Client: What surface does the binder cover on this target, a HicA family toxin from a type II toxin-antitoxin system?

Consultant: It lies across several strands, their neighbouring loops and a helix, where basic side chains mix with hydrophobic ones. All structures and outcomes here come from computation, so real binding may differ.

Client: The target sequence is: MPKLQPLPWKRFEKFLLAVGCMLKRQSGSHRVYWKKGMQRPIILQAKGNVPVFIMLNNLRTLGIDRDDFLQKIKKIQ

The starting binder is: EEEGDEDIYFARARSPSARKFRRKLRRIFRRFKRGGGDEEEFDKALMKIYEEIYKEFGDDAIYVFYAILQAVER

Modelled complex:
Amino acid sequence: MPKLQPLPWKRFEKFLLAVGCMLKRQSGSHRVYWKKGMQRPIILQAKGNVPVFIMLNNLRTLGIDRDDFLQKIKKIQ
Amino acid sequence: EEEGDEDIYFARARSPSARKFRRKLRRIFRRFKRGGGDEEEFDKALMKIYEEIYKEFGDDAIYVFYAILQAVER
């Protein structure tokens, strides 16, 4: 199985938008995303890479498993 | 999958010094569910807590924030 690695924040953002999240607020270097049915928003720092554990935490909130994420992210640059 | 460096943030999230942030986050989740608070009110309250974490942890704030969030969501 491919190893999950930190991703540039813009690539993770593209994934969030692709699975139905919407950018709702921006505050400084931070962006807040919502998707209908989520228990809480997703917060990204618009800087650098998103660590693996932050991606996994947010995948859990989205209800998206690791393998599905890996397949979808292949199609996103 | 690498676990070593992340363990320090999870330990911080469970520490006595992070107890105030865990309590505040739990209160906000409760208020959002109970009061019918809208998404904007909820994310503003959440970002206020993030700013407090940032004052204490600086550049590590986003890591600590998500580690605390994970501890609260269990």

Binder Glu2 sits in a loop, with no lasting target contact. How would binding shift with p.Glu2Gln?

Consultant: It would probably not shift. Gln2 also stays clear of the target, so the lost charge likely matters little.

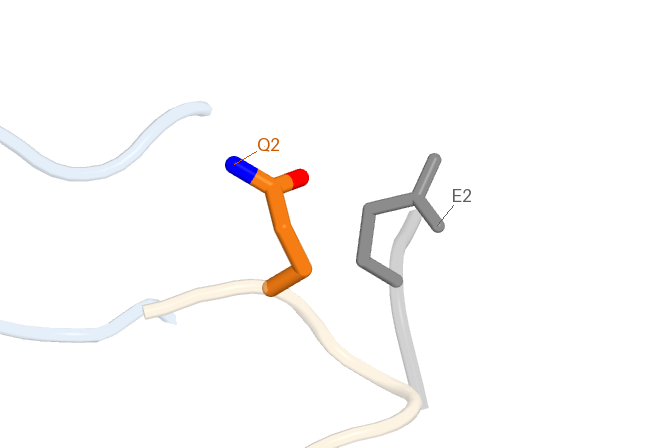
The p.Glu2Gln site, with the old binder overlaid on the new pose and no target residue near enough to draw; close-ups show old side chains gray, new ones orange and target residues blue. These views use one predicted model apiece and draw its polar contacts as dashes; only those that persist from model to model count as bonds in the text.

Client: Lys44, in the binder's third helix, lies against the similarly charged target Arg25. Could p.Lys44Met cost some grip?

Consultant: No, the predicted grip stays as before. Met44 removes the like charge and only grazes Arg25, suggesting that any repulsion is minor.

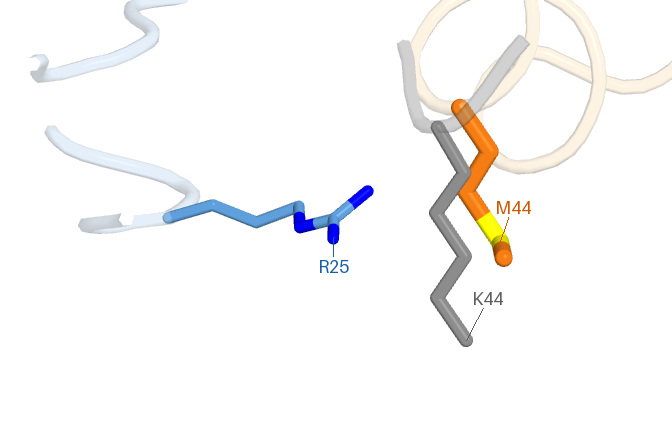
Mutation p.Lys44Met beside target Arg25.

Client: Glu6, in the binder's first helix, rests on target Phe53 and hydrogen-bonds to its backbone. Is p.Glu6Asp worth pursuing?

Consultant: Not for binding, which is predicted to be unchanged. The shorter Asp6 still meets Phe53 but loses the hydrogen bond, which appears dispensable.

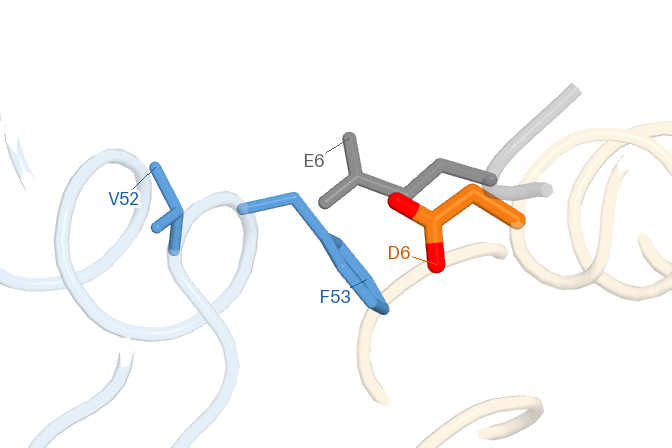
Mutation p.Glu6Asp with target Val52 and Phe53.

Client: Gln70, in the binder's fourth helix, just brushes target Asn57. What would p.Gln70Arg do?

Consultant: Binding would probably stay level. Arg70 brings positive charge near target Arg60, with no evident penalty, perhaps because both long side chains can move.

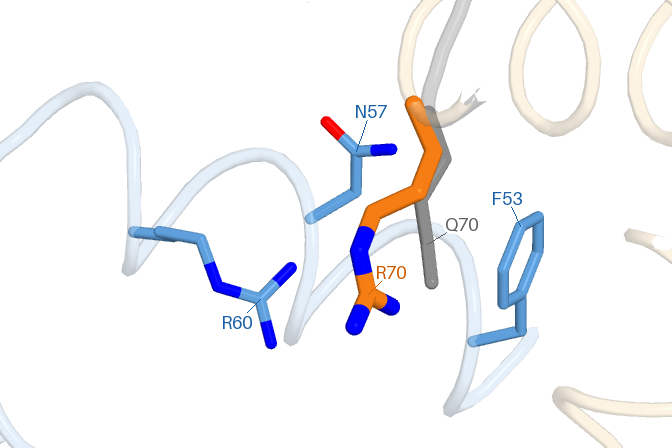
Mutation p.Gln70Arg with target Phe53, Asn57 and Arg60.

Client: Tyr50, in the binder's third helix, leans on target His30 and hydrogen-bonds to it. Could p.Tyr50Ser loosen the hold?

Consultant: No, the modelled hold is about the same. Ser50 has no stable contact, but binder Met47 trades target Ile43 for Ser27, and binder Ile62 settles against target Gln45. These adjustments may offset the missing ring.

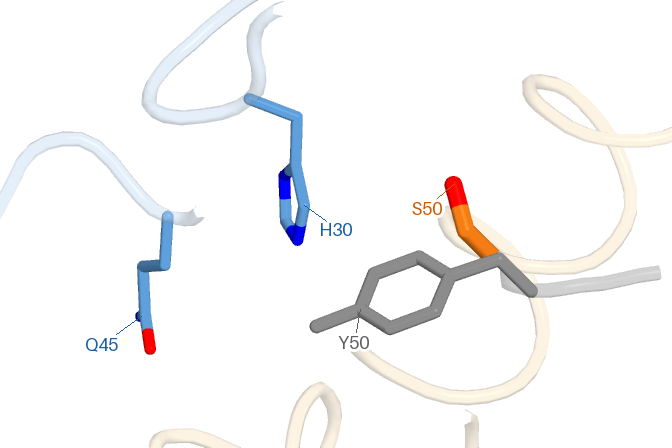
Mutation p.Tyr50Ser with target His30 and Gln45.

Client: Binder Glu39, in the same helix, contacts target Trp34. Is the p.Glu39Tyr variant worth following up?

Consultant: Not for binding; the prediction hardly moves. Tyr39 reaches target Lys24, Trp34 and Pro41, and binder Tyr50 gains target Ile43. However, binder Phe42 loses Trp34, so the ring may just redistribute the packing.

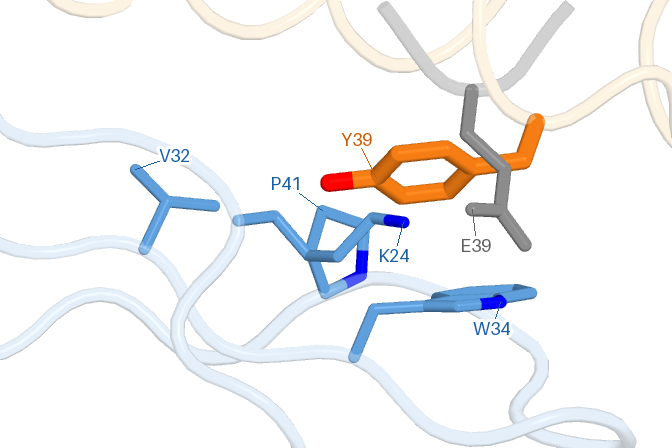
Mutation p.Glu39Tyr with target Lys24, Val32, Trp34 and Pro41.

Client: How would binding respond if that glutamate against Trp34 were shortened, with p.Glu39Asp?

Consultant: It would likely hold steady. Asp39 still reaches Trp34, so this contact seems to tolerate different sizes.

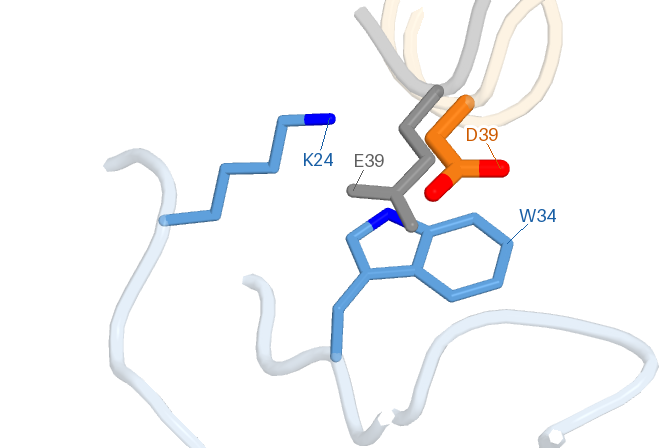
Mutation p.Glu39Asp with target Lys24 and Trp34.

Client: Next door, binder Glu40 forms a salt bridge with target Arg25. Could p.Glu40Lys cost some grip?

Consultant: No, the computed grip is much as before. Lys40 makes no sustained contact, and binder Tyr63 loses target Phe53. Binder Asp43 still pairs with Arg25, which may make the lost bridge redundant.

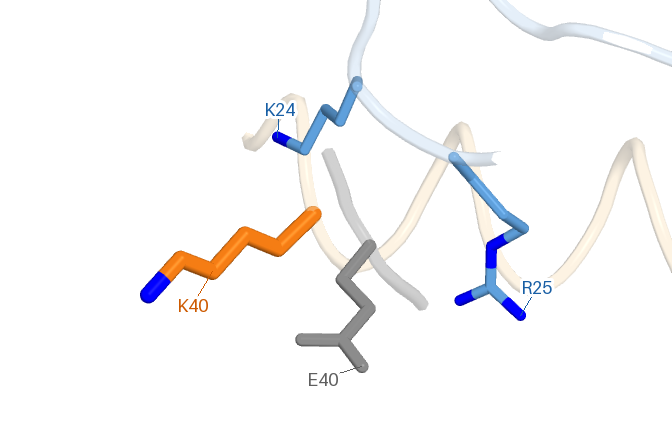
Mutation p.Glu40Lys with target Lys24 and Arg25.

Client: Ile62, in the binder's fourth helix, only skims target His30, Ile43, Gln45 and Ile54. Is p.Ile62Phe worth pursuing?

Consultant: Yes, it is predicted to bind better. Phe62 sits firmly against target Leu44, Gln45 and Ile54, although binder Tyr66 loses target Asn57. The larger ring probably fills a partly hydrophobic space that isoleucine leaves loose. This becomes the best design so far, and Phe62 carries forward.

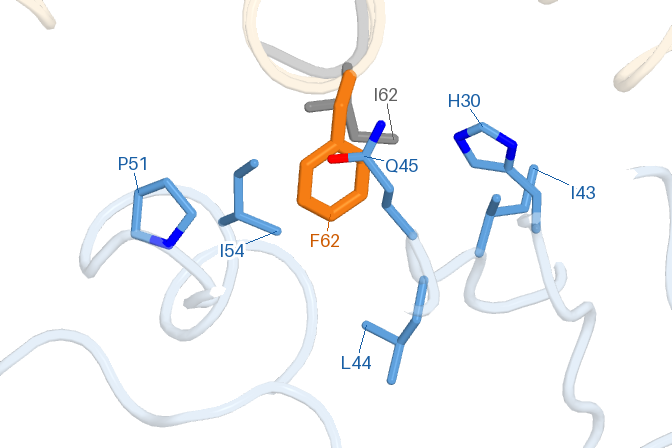
Mutation p.Ile62Phe among target His30, Ile43, Leu44, Gln45, Pro51 and Ile54.

Client: Phe29, in the binder's second helix, lies along target Arg40. How would binding shift on adding p.Phe29Leu?

Consultant: Probably very little. Leu29 keeps the Arg40 contact, and binder Lys33 picks up target Gln39. Hydrophobic bulk seems sufficient here, even without a ring.

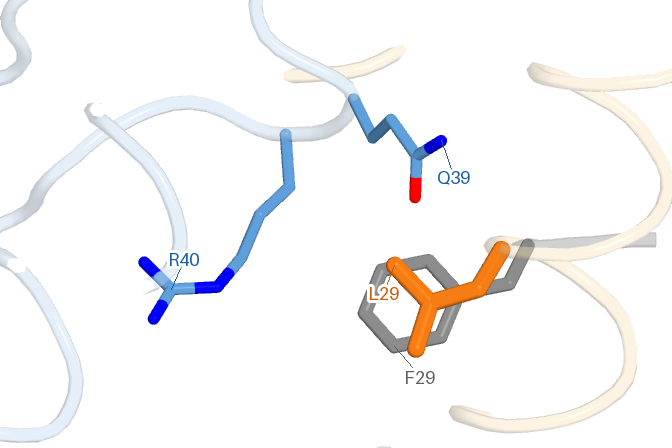
Mutation p.Phe29Leu with target Gln39 and Arg40.

Client: In the best design so far, binder Glu40 only grazes target Arg25. Could p.Glu40Asp weaken the hold?

Consultant: No, the expected hold is unchanged. Asp40 forms a salt bridge with Arg25, but as with lysine here, charge appears to count for little.

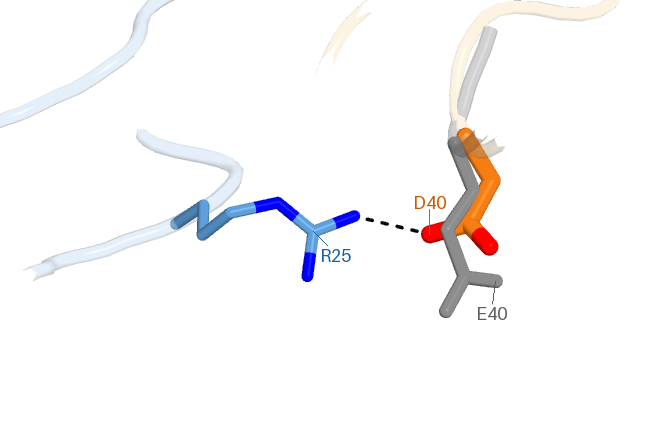
Mutation p.Glu40Asp beside target Arg25.

Client: Binder Lys44 now has only slight contact with target Arg25 too. Is p.Lys44Asp worth taking further?

Consultant: Not for binding, which is modelled as about equal. Asp44 bridges to Arg25 while binder Asp43 loses its own bridge, so one pairing apparently replaces another.

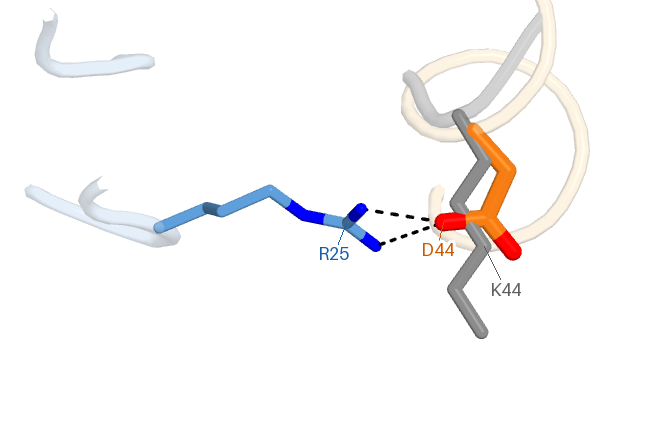
Mutation p.Lys44Asp beside target Arg25.

Client: Binder Phe62 presses against target Leu44, Gln45 and Ile54. How would binding shift with p.Phe62Ala?

Consultant: It would likely weaken. Ala62 scarcely reaches Gln45 and Ile54, and binder Leu46 loses target Ile43. Binder Tyr50 moves its hydrogen bond from target His30 to Gln45, while binder Met47 gains His30 and Glu40 regains its Arg25 bridge. These apparently cannot make up for the emptied space, so Phe62 stays.

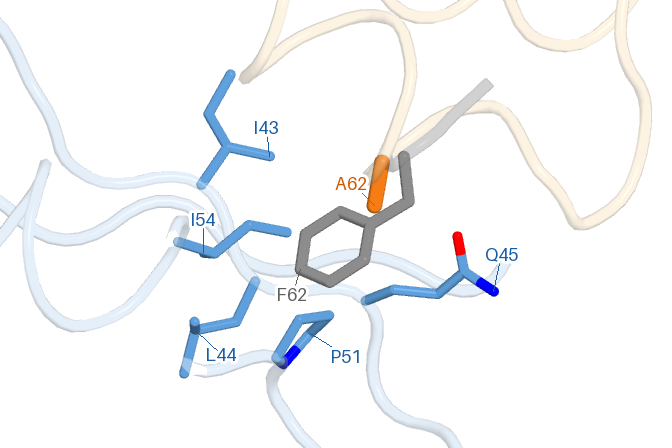
Mutation p.Phe62Ala among target Ile43, Leu44, Gln45, Pro51 and Ile54.

Client: Tyr66, in the binder's fourth helix, contacts target Ile43, Ile54 and Asn58, hydrogen-bonding to Asn58 and the Ile43 backbone. Could p.Tyr66Met cost some grip?

Consultant: No, the predicted grip tightens. Met66 rests only on Ile54, without those hydrogen bonds. Binder Glu40 bridges to target Arg25 and binder Asp43 gains target Pro41, while binder Met47 and Leu69 lose target Val32 and Arg40, respectively. The contacts don't clearly explain the gain; flexible methionine may let the helices seat more comfortably. The best design so far now carries Phe62 and Met66.

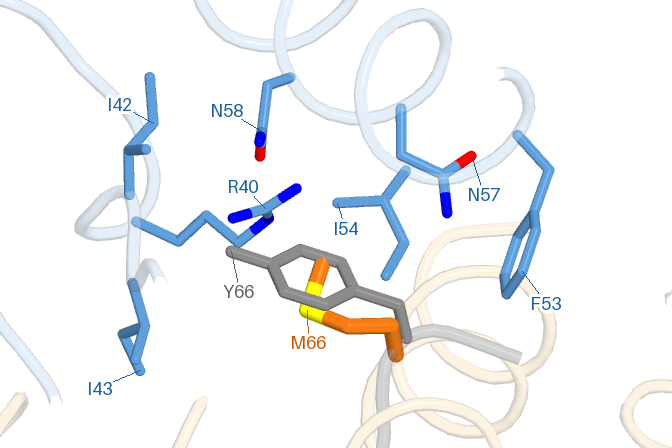
Mutation p.Tyr66Met with target Arg40, Ile43, Phe53, Ile54, Asn57 and Asn58.

Client: Binder Glu2 still has no lasting target contact. Is p.Glu2Gln worth pursuing in this background?

Consultant: Not for binding; again no change is predicted. Gln2 remains away from the interface.

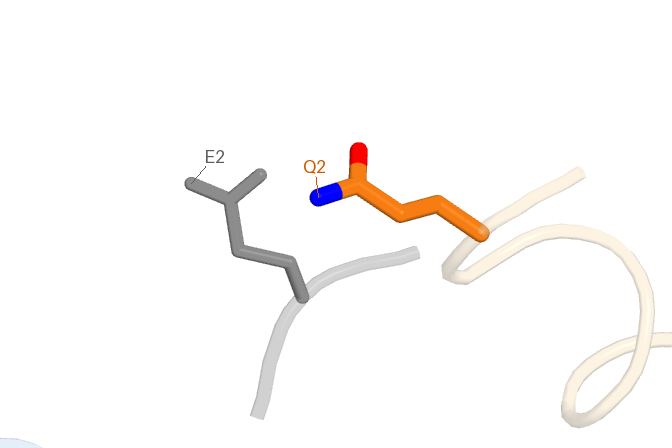
The p.Glu2Gln site, with the old binder overlaid on the new pose and no target residue near enough to draw.

Client: Binder Glu39 still lies against target Trp34. What would p.Glu39Asn do to binding?

Consultant: It would probably leave it as it is. Asn39 keeps Trp34, so the negative charge seems unnecessary. Binder Phe32 slips off Trp34, and beside target Arg25, binder Asp43 loses some packing while Lys44 brings its like charge closer.

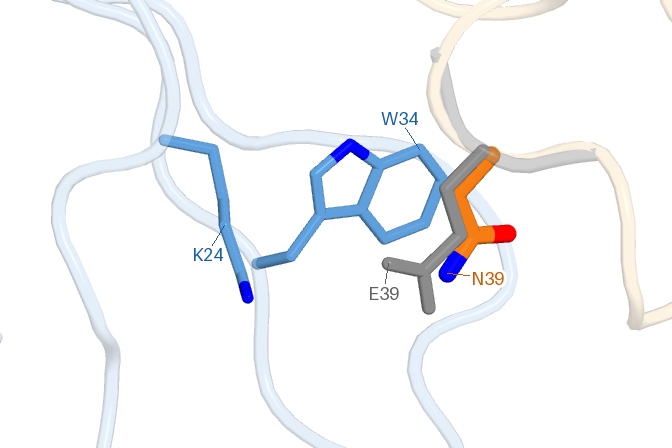
Mutation p.Glu39Asn with target Lys24 and Trp34.

Client: Which design is best overall?

Consultant: The one combining p.Ile62Phe and p.Tyr66Met. It is predicted to bind far better than the start, with a confidently modelled interface.

Its sequence is: EEEGDEDIYFARARSPSARKFRRKLRRIFRRFKRGGGDEEEFDKALMKIYEEIYKEFGDDAFYVFMAILQAVER

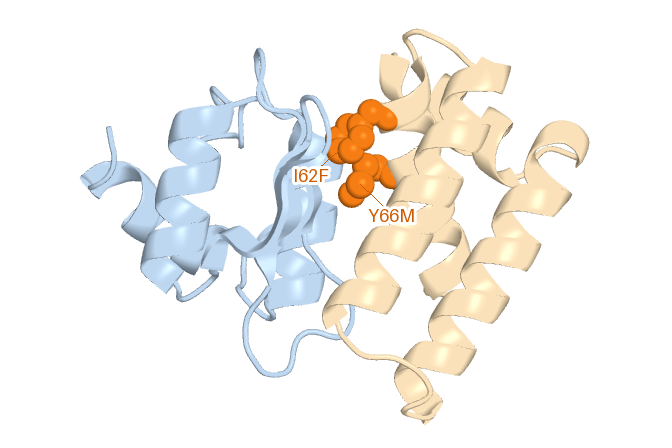
The whole final complex, with the target pale blue, the binder pale orange and side chains that differ from the start as orange spheres.

Client: So what does this target want from a binder?

Consultant: The predictions favor well-fitted hydrophobic side chains around target Ile43 and Ile54. Binder position 62 does best with a large aromatic ring, which in the final design spans target His30, Ile43, Leu44, Gln45 and Ile54. At position 66, flexible methionine is preferred to hydrogen-bonding tyrosine.

Around these, binder Phe42, Leu46, Met47, Tyr63 and Phe65 cover target Trp34, Pro41, Ile43 and Pro51, and binder Phe10 meets target Phe53. Binder Asp43 and Glu73 pair with target Arg25 and Arg40, respectively. No variant mutates these binder residues, so their value is inferred from contacts alone.

The predictions argue against shrinking position 62, or counting on additional salt bridges to Arg25. Binder positions 2, 6, 29, 39, 40, 44, 50 and 70 accept the mutations tried, with no clear computed gain or loss.